The target is a DUF1653 domain-containing protein from Betaproteobacteria.

Target sequence: MNTTAKFQAGDQLIHLKSGGLYRVIGLGKIEANLEDVYVYEAMRNQTLWVRPKAEMEDGRFVRQIG

Starting antibody Fv, numbered sequentially along each chain: VH: EVQLVESGGGLVRPGRSLRLSCTVSGFTFSDYYMSWVRQAPGKGLEWISFIKTKAEDYTKEYAASVKGRFTISRDDSKNIAYLQMNSLKTEDTAVYYCTRDSNYNSDYPDDIIIDVWGQGTTVTVSS VL: DIQMTQSPSSLSASVGDRVTITCRTSQDVHDDLAWYQQKPGKAPKLLIFDASKLETGVPSRFSGSGSGTVFTLTISSLQPEDFAAYYCQQDFRLPYTFGQGTRLEIK

The predicted pose of the binder on its target:
């Protein structure tokens, strides 16, 4: 799973729609259906979010460089 | 019942400043992002800035064309959004609209939609 | 920045006609596309958001479709009040960008 993941735990991301900054906490699975997900937090207020892996990786988030 | 009313437009020479105001009513102003969008005469629309809510520390975003010259702000106690325009250029000539940016799910980062527009205020920058 | 190209730039049609306006984006914007109507001297009005969702109070003759890089706005039976300019807009990434507009005129 981690070797195929676009983002890794600790990565800082920019949400392109909002300009918001997020940090990847890690990857996981939804037990009921085995769907791969990311757990990530808003850096502004540490709110935790969970999003399907495919959606997280679809270009709406980019890794912050520099 | 939702109303956005812009004011402060006018004719100015290049290099000067103007401040636009957007007075709102009919909704809880402090819950919404607010944007400015402009339209040059006979041209299309250009988004230029938004400002987030207090919960997000009033963080701001700008289009490259205005960054460093324009400052968006808001006063939630007065229900007013502002656009301070410094170092005006002739290409800033436009009708300026304030807009409400609906966020149907404020905890979900993907739901920002420009849903309500004011009637606009005209800024003309010419020598 | 994401470039937005509308086609046609203008068209003439009669009341009752079905018309389709296309918006092409230079990058994948998923479903993050809105359509606005603007009448002369007036502010734009939101018609469609998220590619296909009809805004409250907008007549059902308006519909949107598409995803990714190609989107359409369809008016199934034109009414006199529909003669206006139409703009697409992406909100997938900052800066938000608009198409150049399509002017719909009475034939």
């Amino acid at each position: 799973m981690n070797t195929t993941a676009k983002f890794q735990a600790g990565d800082q991301l920019i949400h392109l729609k909002s300009g918001g900054l997020y940090r990847v906490i890690g990857l996981g699975k939804i037990e009921a259906n085995l769907e791969d997900v990311y757990v990530y937090e808003a850096m502004r207020n540490q709110t935790l979010w969970v999003r399907p892996k495919a959606e997280m990786e679809d270009g709406r988030f980019v890794r912050q460089i520099g | 019942e939702v109303q956005l009313v812009e004011s402060g437009g006018g004719l100015v020479r290049p290099g000067r400043s103007l401040r636009l105001s957007c007075t709102v009513s009919g909704f809880t102003f402090s819950d919404y992002y607010m944007s400015w969008v402009r339209q040059a005469p006979g041209k299309g629309l250009e988004w230029i800035s938004f400002i987030k809510t207090k919960a997000e520390d009033y963080t701001k975003e700008y289009a490259a064309s205005v960054k460093g010259r324009f400052t968006i702000s808001r006063d939630d106690s007065k229900n007013i959004a502002y656009l301070q325009m410094n170092s005006l250029k002739t290409e800033d000539t436009a009708v300026y609209y304030c807009t409400r940016d609906s966020n149907y799910n404020s905890d979900y980062p993907d739901d920002i939609i420009i849903d309500v527009w004011g009637q606009g205020t005209t800024v003309t920058v010419s020598s | 920045d994401i470039q937005m190209t509308q086609s046609p730039s203008s068209l003439s049609a009669s009341v009752g006609d079905r018309v389709t306006i296309t918006c092409r984006t230079s990058q994948d914007v998923h479903d993050d596309l809105a359509w606005y109507q603007q009448k002369p001297g007036k502010a734009p009005k939101l018609l469609i958001f998220d590619a296909s969702k009809l805004e409250t109070g907008v007549p059902s003759r308006f519909s949107g479709s598409g995803s990714g890089t190609v989107f359409t706005l369809t008016i199934s039976s034109l009414q006199p009040e529909d003669f206006a300019a139409y703009y697409c807009q992406q909100d997938f990434r900052l800066p938000y960008t608009f198409g150049q507009g399509t002017r719909l005129e009475i034939k």

All structures and binding effects here come from computation rather than measurement.

Problem: What do heavy-chain Y33W+K52R+E56D and light-chain R93E do to the starting design?

Solution: The predicted effect is positive, making this candidate the reference. Heavy-chain Trp33 (CDR-H1) adds packing against target Ser18. In CDR-H2, Arg52 keeps lysine's hydrogen bond to that serine's backbone, though near the like-charged target Arg44, while the shorter Asp56 gains a salt bridge to Arg44. Light-chain Glu93 (CDR-L3) still touches target Leu16. The added packing and charge pairing plausibly help, but no change is tested alone.

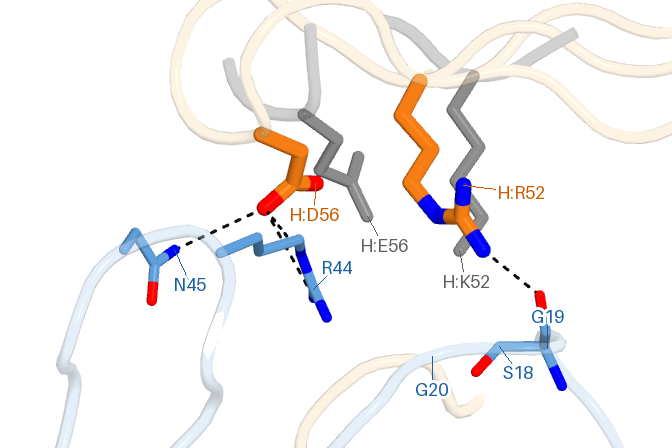
Heavy-chain K52R+E56D near target Ser18 and Arg44, with old side chains gray, new ones orange and target residues blue. Throughout, dashed lines are the polar contacts of just the one model drawn; a bond that most other predictions lack is treated as absent in the text.

Problem: How does the reference respond to heavy-chain D107W and light-chain H30L?

Solution: The modelled interface improves, and this becomes the reference. Light-chain Leu30 (CDR-L1) trades histidine's hydrogen bonds to target Asp58 for packing against Asp58 and Arg60. Heavy-chain 107 (CDR-H3) only grazes target Trp49, before and after. Light-chain Phe92 gains contact with target Leu16 and Gly59, so broader packing may outweigh the lost bonds.

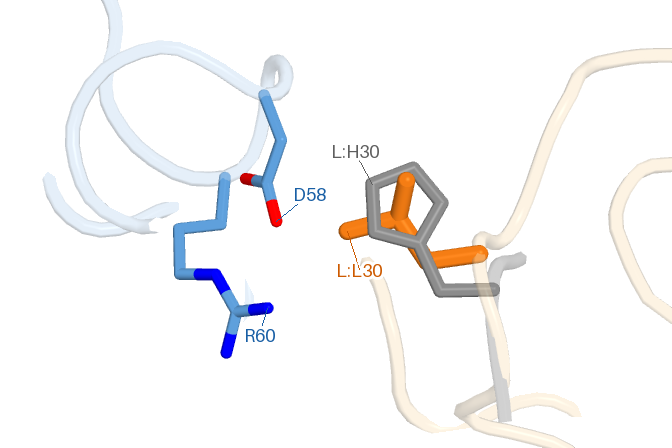
Light-chain H30L beside target Asp58 and Arg60.

Problem: What if heavy-chain D56N+D110N turns two acids into amides?

Solution: This candidate is expected to be a much weaker binder. Both salt bridges to target Arg44 disappear, as do the hydrogen bonds from heavy-chain 110 (CDR-H3) to target Ser18 and Tyr22. The shapes are similar, suggesting that charge matters.

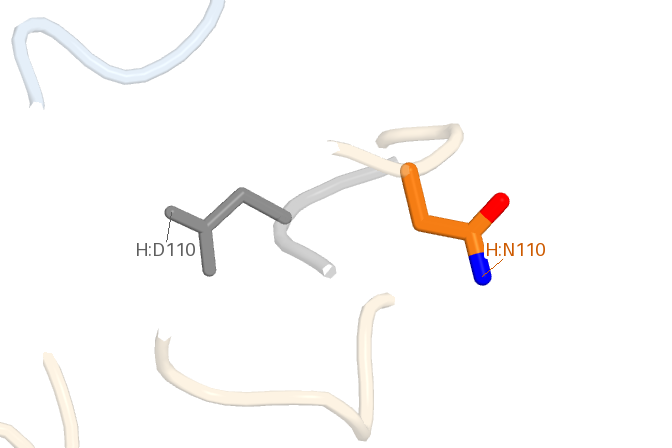
Heavy-chain D110N, with the old binder overlaid on the new pose.

Problem: How do heavy-chain F50I+A55S+P109Q and light-chain Y96L fare?

Solution: They score far below the reference, and no reliable binding arrangement emerges. In the reference, heavy-chain Phe50 (CDR-H2) rests against target Ser18, Pro109 (CDR-H3) against target Tyr22 and Trp49, and light-chain Tyr96 (CDR-L3) against target Lys17. Removing these rings may spoil the fit; heavy-chain Ala55 has little contact to lose.

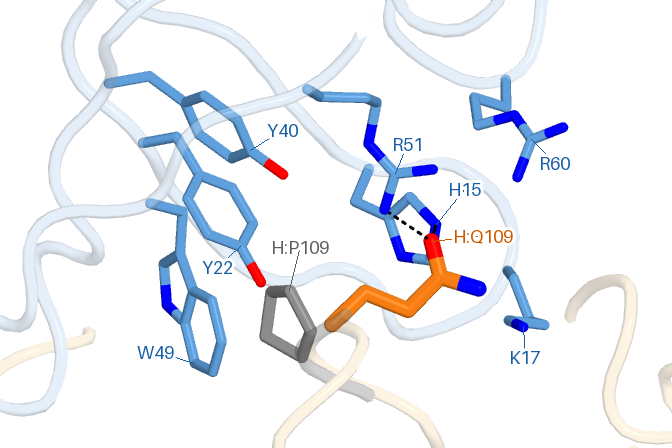
Heavy-chain P109Q near target Tyr22, Tyr40 and Trp49.

Problem: What follows from heavy-chain R52Y and light-chain D32Y+L94H+Y96D?

Solution: The predicted effect is strongly negative, and the pose is uncertain. These changes remove the salt bridge from light-chain Asp32 (CDR-L1) to target Lys17 and replace three residues that hydrogen-bond to the backbone of target residues 16–18. Which matters most is unresolved.

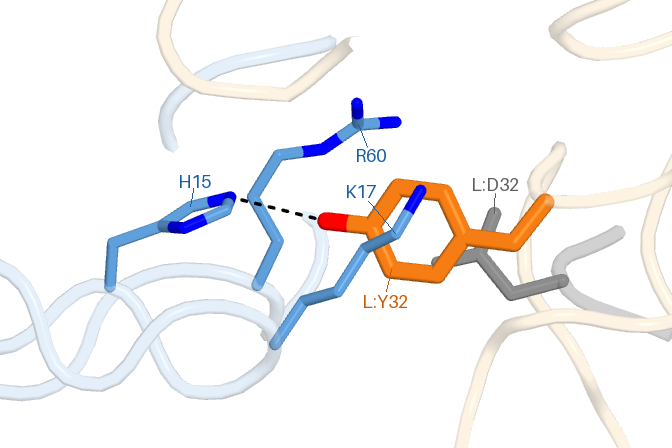
Light-chain D32Y near target Lys17 and Arg60.

Problem: What happens with heavy-chain D56H and light-chain F92I?

Solution: The modelled interface deteriorates sharply, leaving no trustworthy pose. Histidine lacks the negative charge that pairs with target Arg44, and isoleucine may cover less of target Leu16, Gly59 and Arg60 than the CDR-L3 phenylalanine does.

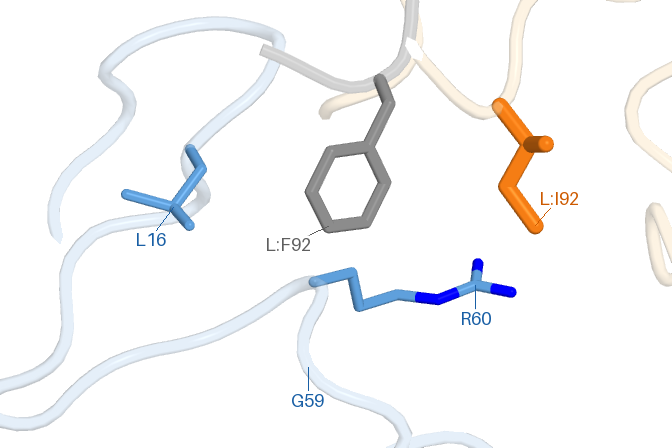
Light-chain F92I beside target Leu16, Gly59 and Arg60.

Problem: Where do heavy-chain D56E+S106M and light-chain L30K+L94E lead?

Solution: They are predicted to destabilize the complex greatly. The binder shifts, and heavy-chain Glu56 meets target Gly20 and Leu21 instead of bridging to Arg44. Both new light-chain charges lack steady contacts where the leucines had them. Heavy-chain 106 (CDR-H3) stays peripheral.

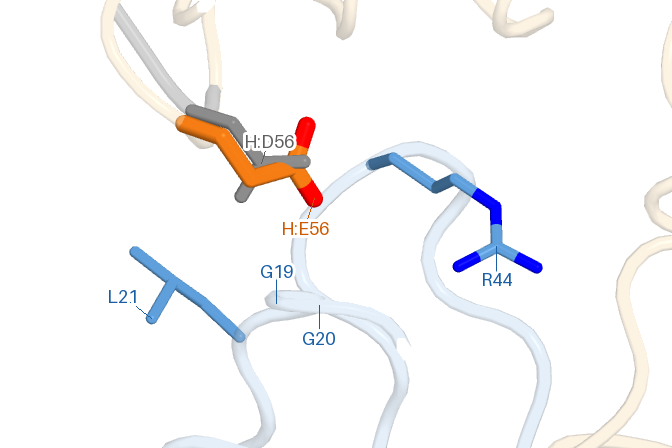
Heavy-chain D56E near target Gly20, Leu21 and Arg44, with the old binder overlaid on the new pose.

Problem: What is the effect of heavy-chain D56Q+Y108E?

Solution: The candidate scores far below the reference. Heavy-chain Gln56 loses the bridge to target Arg44. In CDR-H3, Tyr108 lies against target Arg51, Pro52 and Glu55, hydrogen-bonding to the last. Its replacement forms salt bridges to target Arg51 and Arg60 but puts negative charge near Glu55, so new bridges alone do not guarantee a gain.

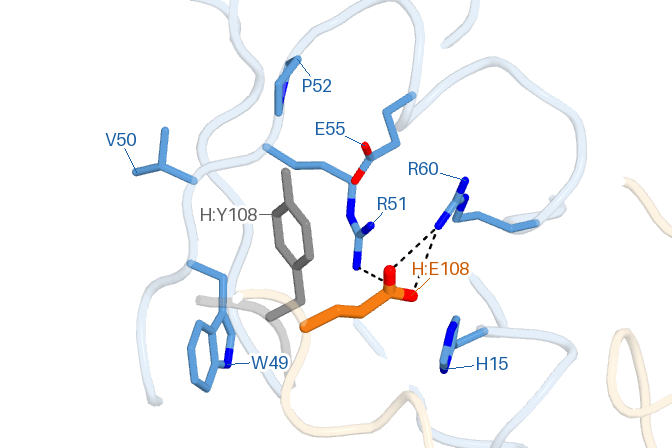
Heavy-chain Y108E among target Arg51, Glu55 and Arg60.

Problem: How do heavy-chain D110S and light-chain L94I compare with the reference?

Solution: A weaker binder is expected. Heavy-chain Ser110 loses aspartate's bonds to target Ser18, Tyr22 and Arg44. Light-chain Ile94 (CDR-L3) keeps the backbone hydrogen bond to target Leu16 but no longer packs against Ser18, perhaps because it branches differently.

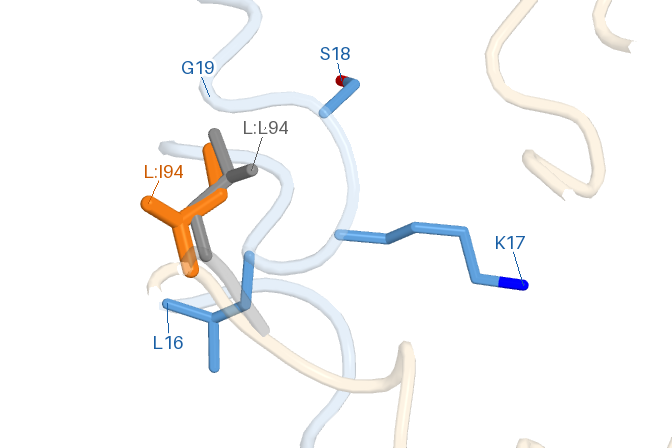
Light-chain L94I beside target Leu16 and Ser18.

Problem: What does heavy-chain F50V+P109F do?

Solution: The modelled interface deteriorates badly. The small Val50 loses touch with target Ser18, while heavy-chain Phe109 keeps target Trp49 but loses Tyr22. Proline's compact, rigid ring may suit this aromatic patch better.

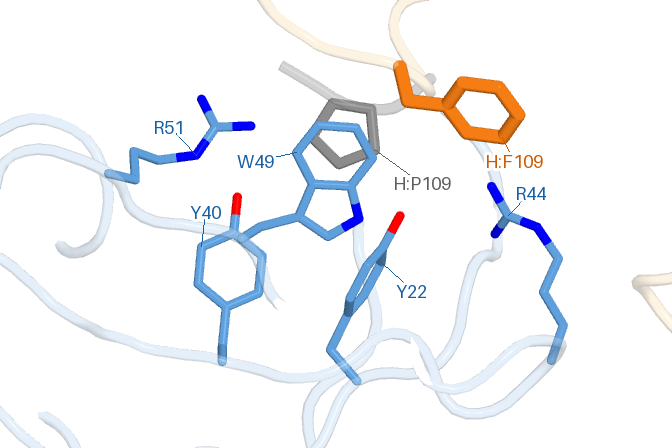
Heavy-chain P109F near target Tyr22 and Trp49.

Problem: What about heavy-chain D110Q and light-chain D91V?

Solution: The predicted effect is heavily negative. Heavy-chain Gln110 reproduces none of aspartate's bonds, and light-chain Val91 (CDR-L3) cannot form the salt bridge to target Lys17. Two basic target residues thus each lose an acidic partner.

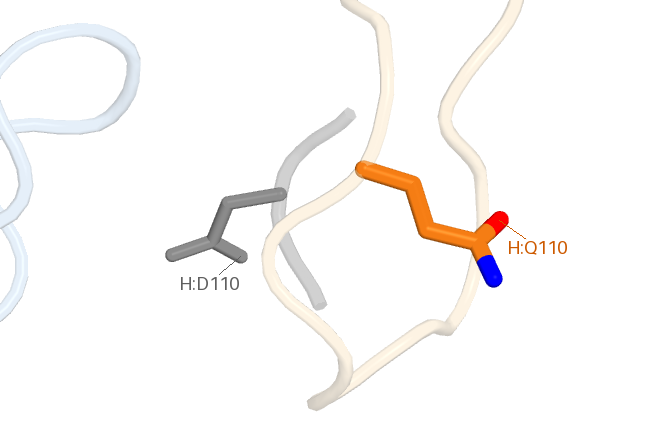
Heavy-chain D110Q, with the old binder overlaid on the new pose.

Problem: How do heavy-chain F50L+Y108V and light-chain D91E+L94M turn out?

Solution: They score well below the reference. Heavy-chain Leu50 misses target Ser18, and Val108 only brushes target Arg51. Light-chain Met94 loses the backbone bond to target Leu16. Light-chain Glu91 keeps its charge yet loses the bridge to target Lys17, suggesting that length matters too.

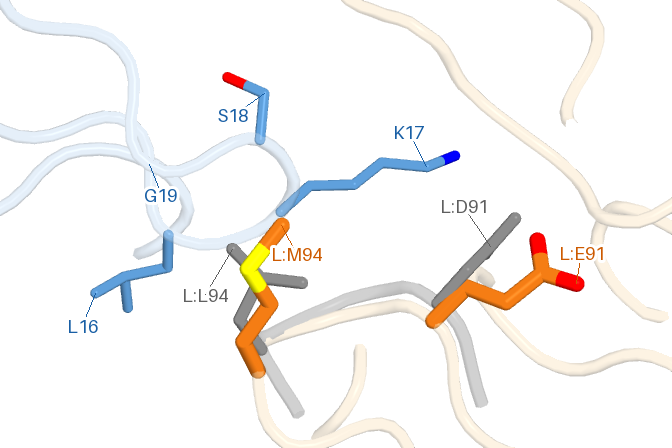
Light-chain D91E+L94M beside target Leu16, Lys17 and Ser18.

Problem: What results from heavy-chain S106P and light-chain Y96W?

Solution: The pair is predicted to stabilize the complex and becomes the reference. Light-chain Trp96 retains the hydrogen bond to target Lys17's backbone, though not the packing. Heavy-chain Pro106, like serine, hardly reaches target Trp49. Heavy-chain Arg52 gains another bond to target Ser18 and packs against Arg44. Proline might stiffen CDR-H3, but the changed residues' own contacts leave the gain unexplained.

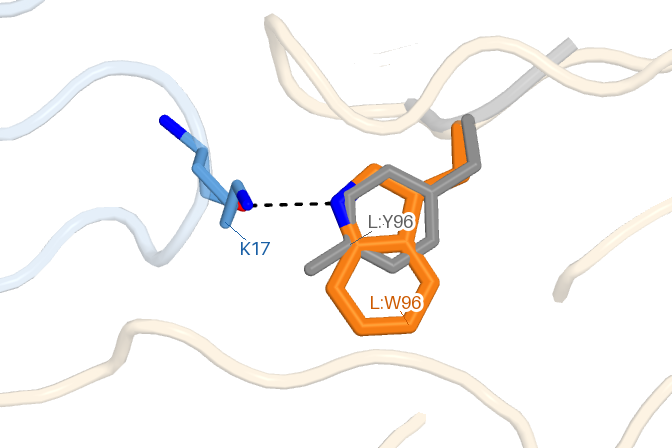
Light-chain Y96W beside target Lys17.

Problem: What do heavy-chain D56I+D57G+Y108K and light-chain F92Y bring?

Solution: A far weaker binder is expected, with no dependable pose. Heavy-chain Ile56 cannot make aspartate's bonds to target Arg44 and Asn45, and Lys108 could repel target Arg51. Heavy-chain Asp57 has little contact to lose, while light-chain Tyr92 adds a hydroxyl to a well-packed ring.

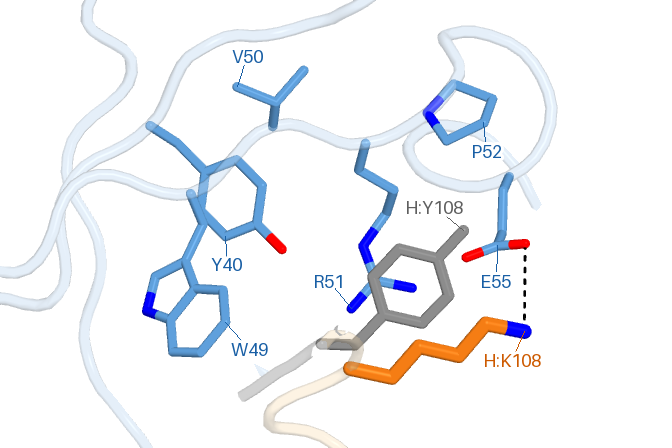
Heavy-chain Y108K near target Arg51, Pro52 and Glu55.

Problem: What happens when heavy-chain D56F+Y108F introduces two phenylalanines?

Solution: The modelled interface deteriorates greatly. Phe56 touches target Arg44 but makes no polar bonds. Heavy-chain Phe108, lacking the hydroxyl, loses target Glu55 and Pro52 and keeps only Arg51. Packing apparently cannot replace these polar contacts.

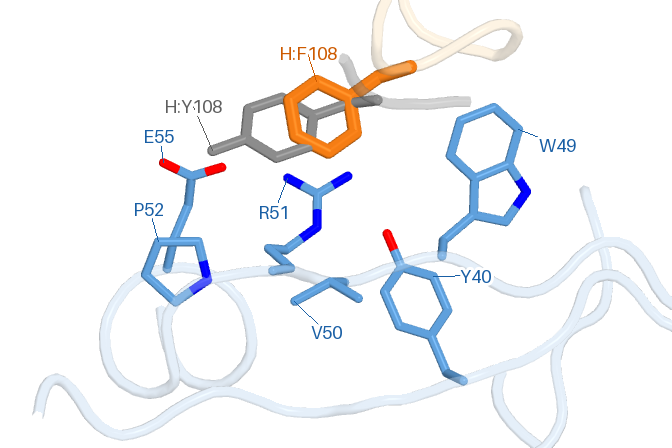
Heavy-chain Y108F near target Arg51, Pro52 and Glu55.

Problem: How do heavy-chain Y108S and light-chain D32L fare?

Solution: The candidate scores about level with the reference, which stays. Heavy-chain Ser108 exchanges tyrosine's contacts for a hydrogen bond to target Arg51, and light-chain Leu32 gives up the bridge to target Lys17. New hydrogen bonds from heavy-chain Asp110 to target His15, and from the heavy-chain Ile112 backbone to Lys17, may compensate.

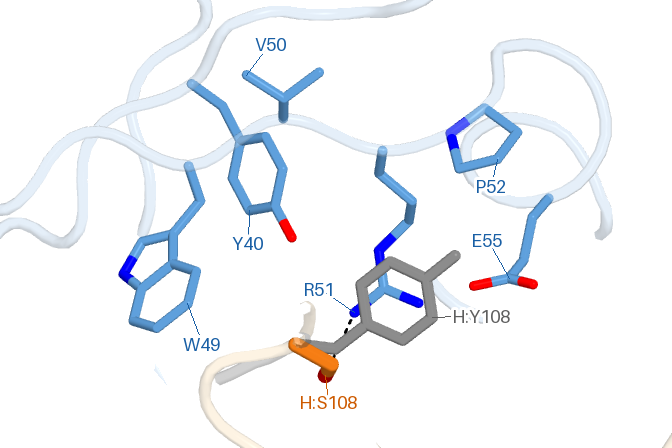
Heavy-chain Y108S near target Arg51, Pro52 and Glu55.

The best design carries heavy-chain Y33W+K52R+E56D+S106P+D107W and light-chain H30L+R93E+Y96W. It scores far above the start, with a confidently predicted interface.

Final sequence: VH: EVQLVESGGGLVRPGRSLRLSCTVSGFTFSDYWMSWVRQAPGKGLEWISFIRTKADDYTKEYAASVKGRFTISRDDSKNIAYLQMNSLKTEDTAVYYCTRDSNYNPWYPDDIIIDVWGQGTTVTVSS VL: DIQMTQSPSSLSASVGDRVTITCRTSQDVLDDLAWYQQKPGKAPKLLIFDASKLETGVPSRFSGSGSGTVFTLTISSLQPEDFAAYYCQQDFELPWTFGQGTRLEIK

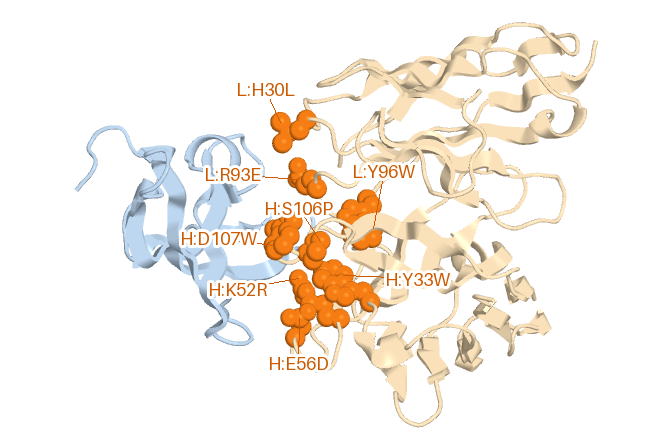
The final complex, with the target pale blue, the binder pale orange and changed side chains as orange spheres.

The predictions favor a binder that surrounds target Leu16, Lys17 and Ser18. Heavy-chain Trp33 and Phe50 and light-chain Phe92 and Leu94 supply aromatic or hydrophobic packing, while heavy-chain Arg52 and light-chain Trp96 hydrogen-bond to this loop's backbone. Short acids suit the basic residues: heavy-chain Asp56 and Asp110 for target Arg44, and light-chain Asp91, supported by light-chain Asp32 and heavy-chain Asp111, for target Lys17. Compact heavy-chain Pro109 fits the target's aromatic patch.

Because changes come in groups, individual preferences remain inferences. Heavy-chain Tyr108 and light-chain Asp32 appear replaceable, at least together by serine and leucine. The predictions argue against neutralizing or lengthening heavy-chain Asp56, Asp110 or light-chain Asp91, removing the rings at heavy-chain 50 or light-chain 92, and replacing heavy-chain Pro109 or light-chain Leu94.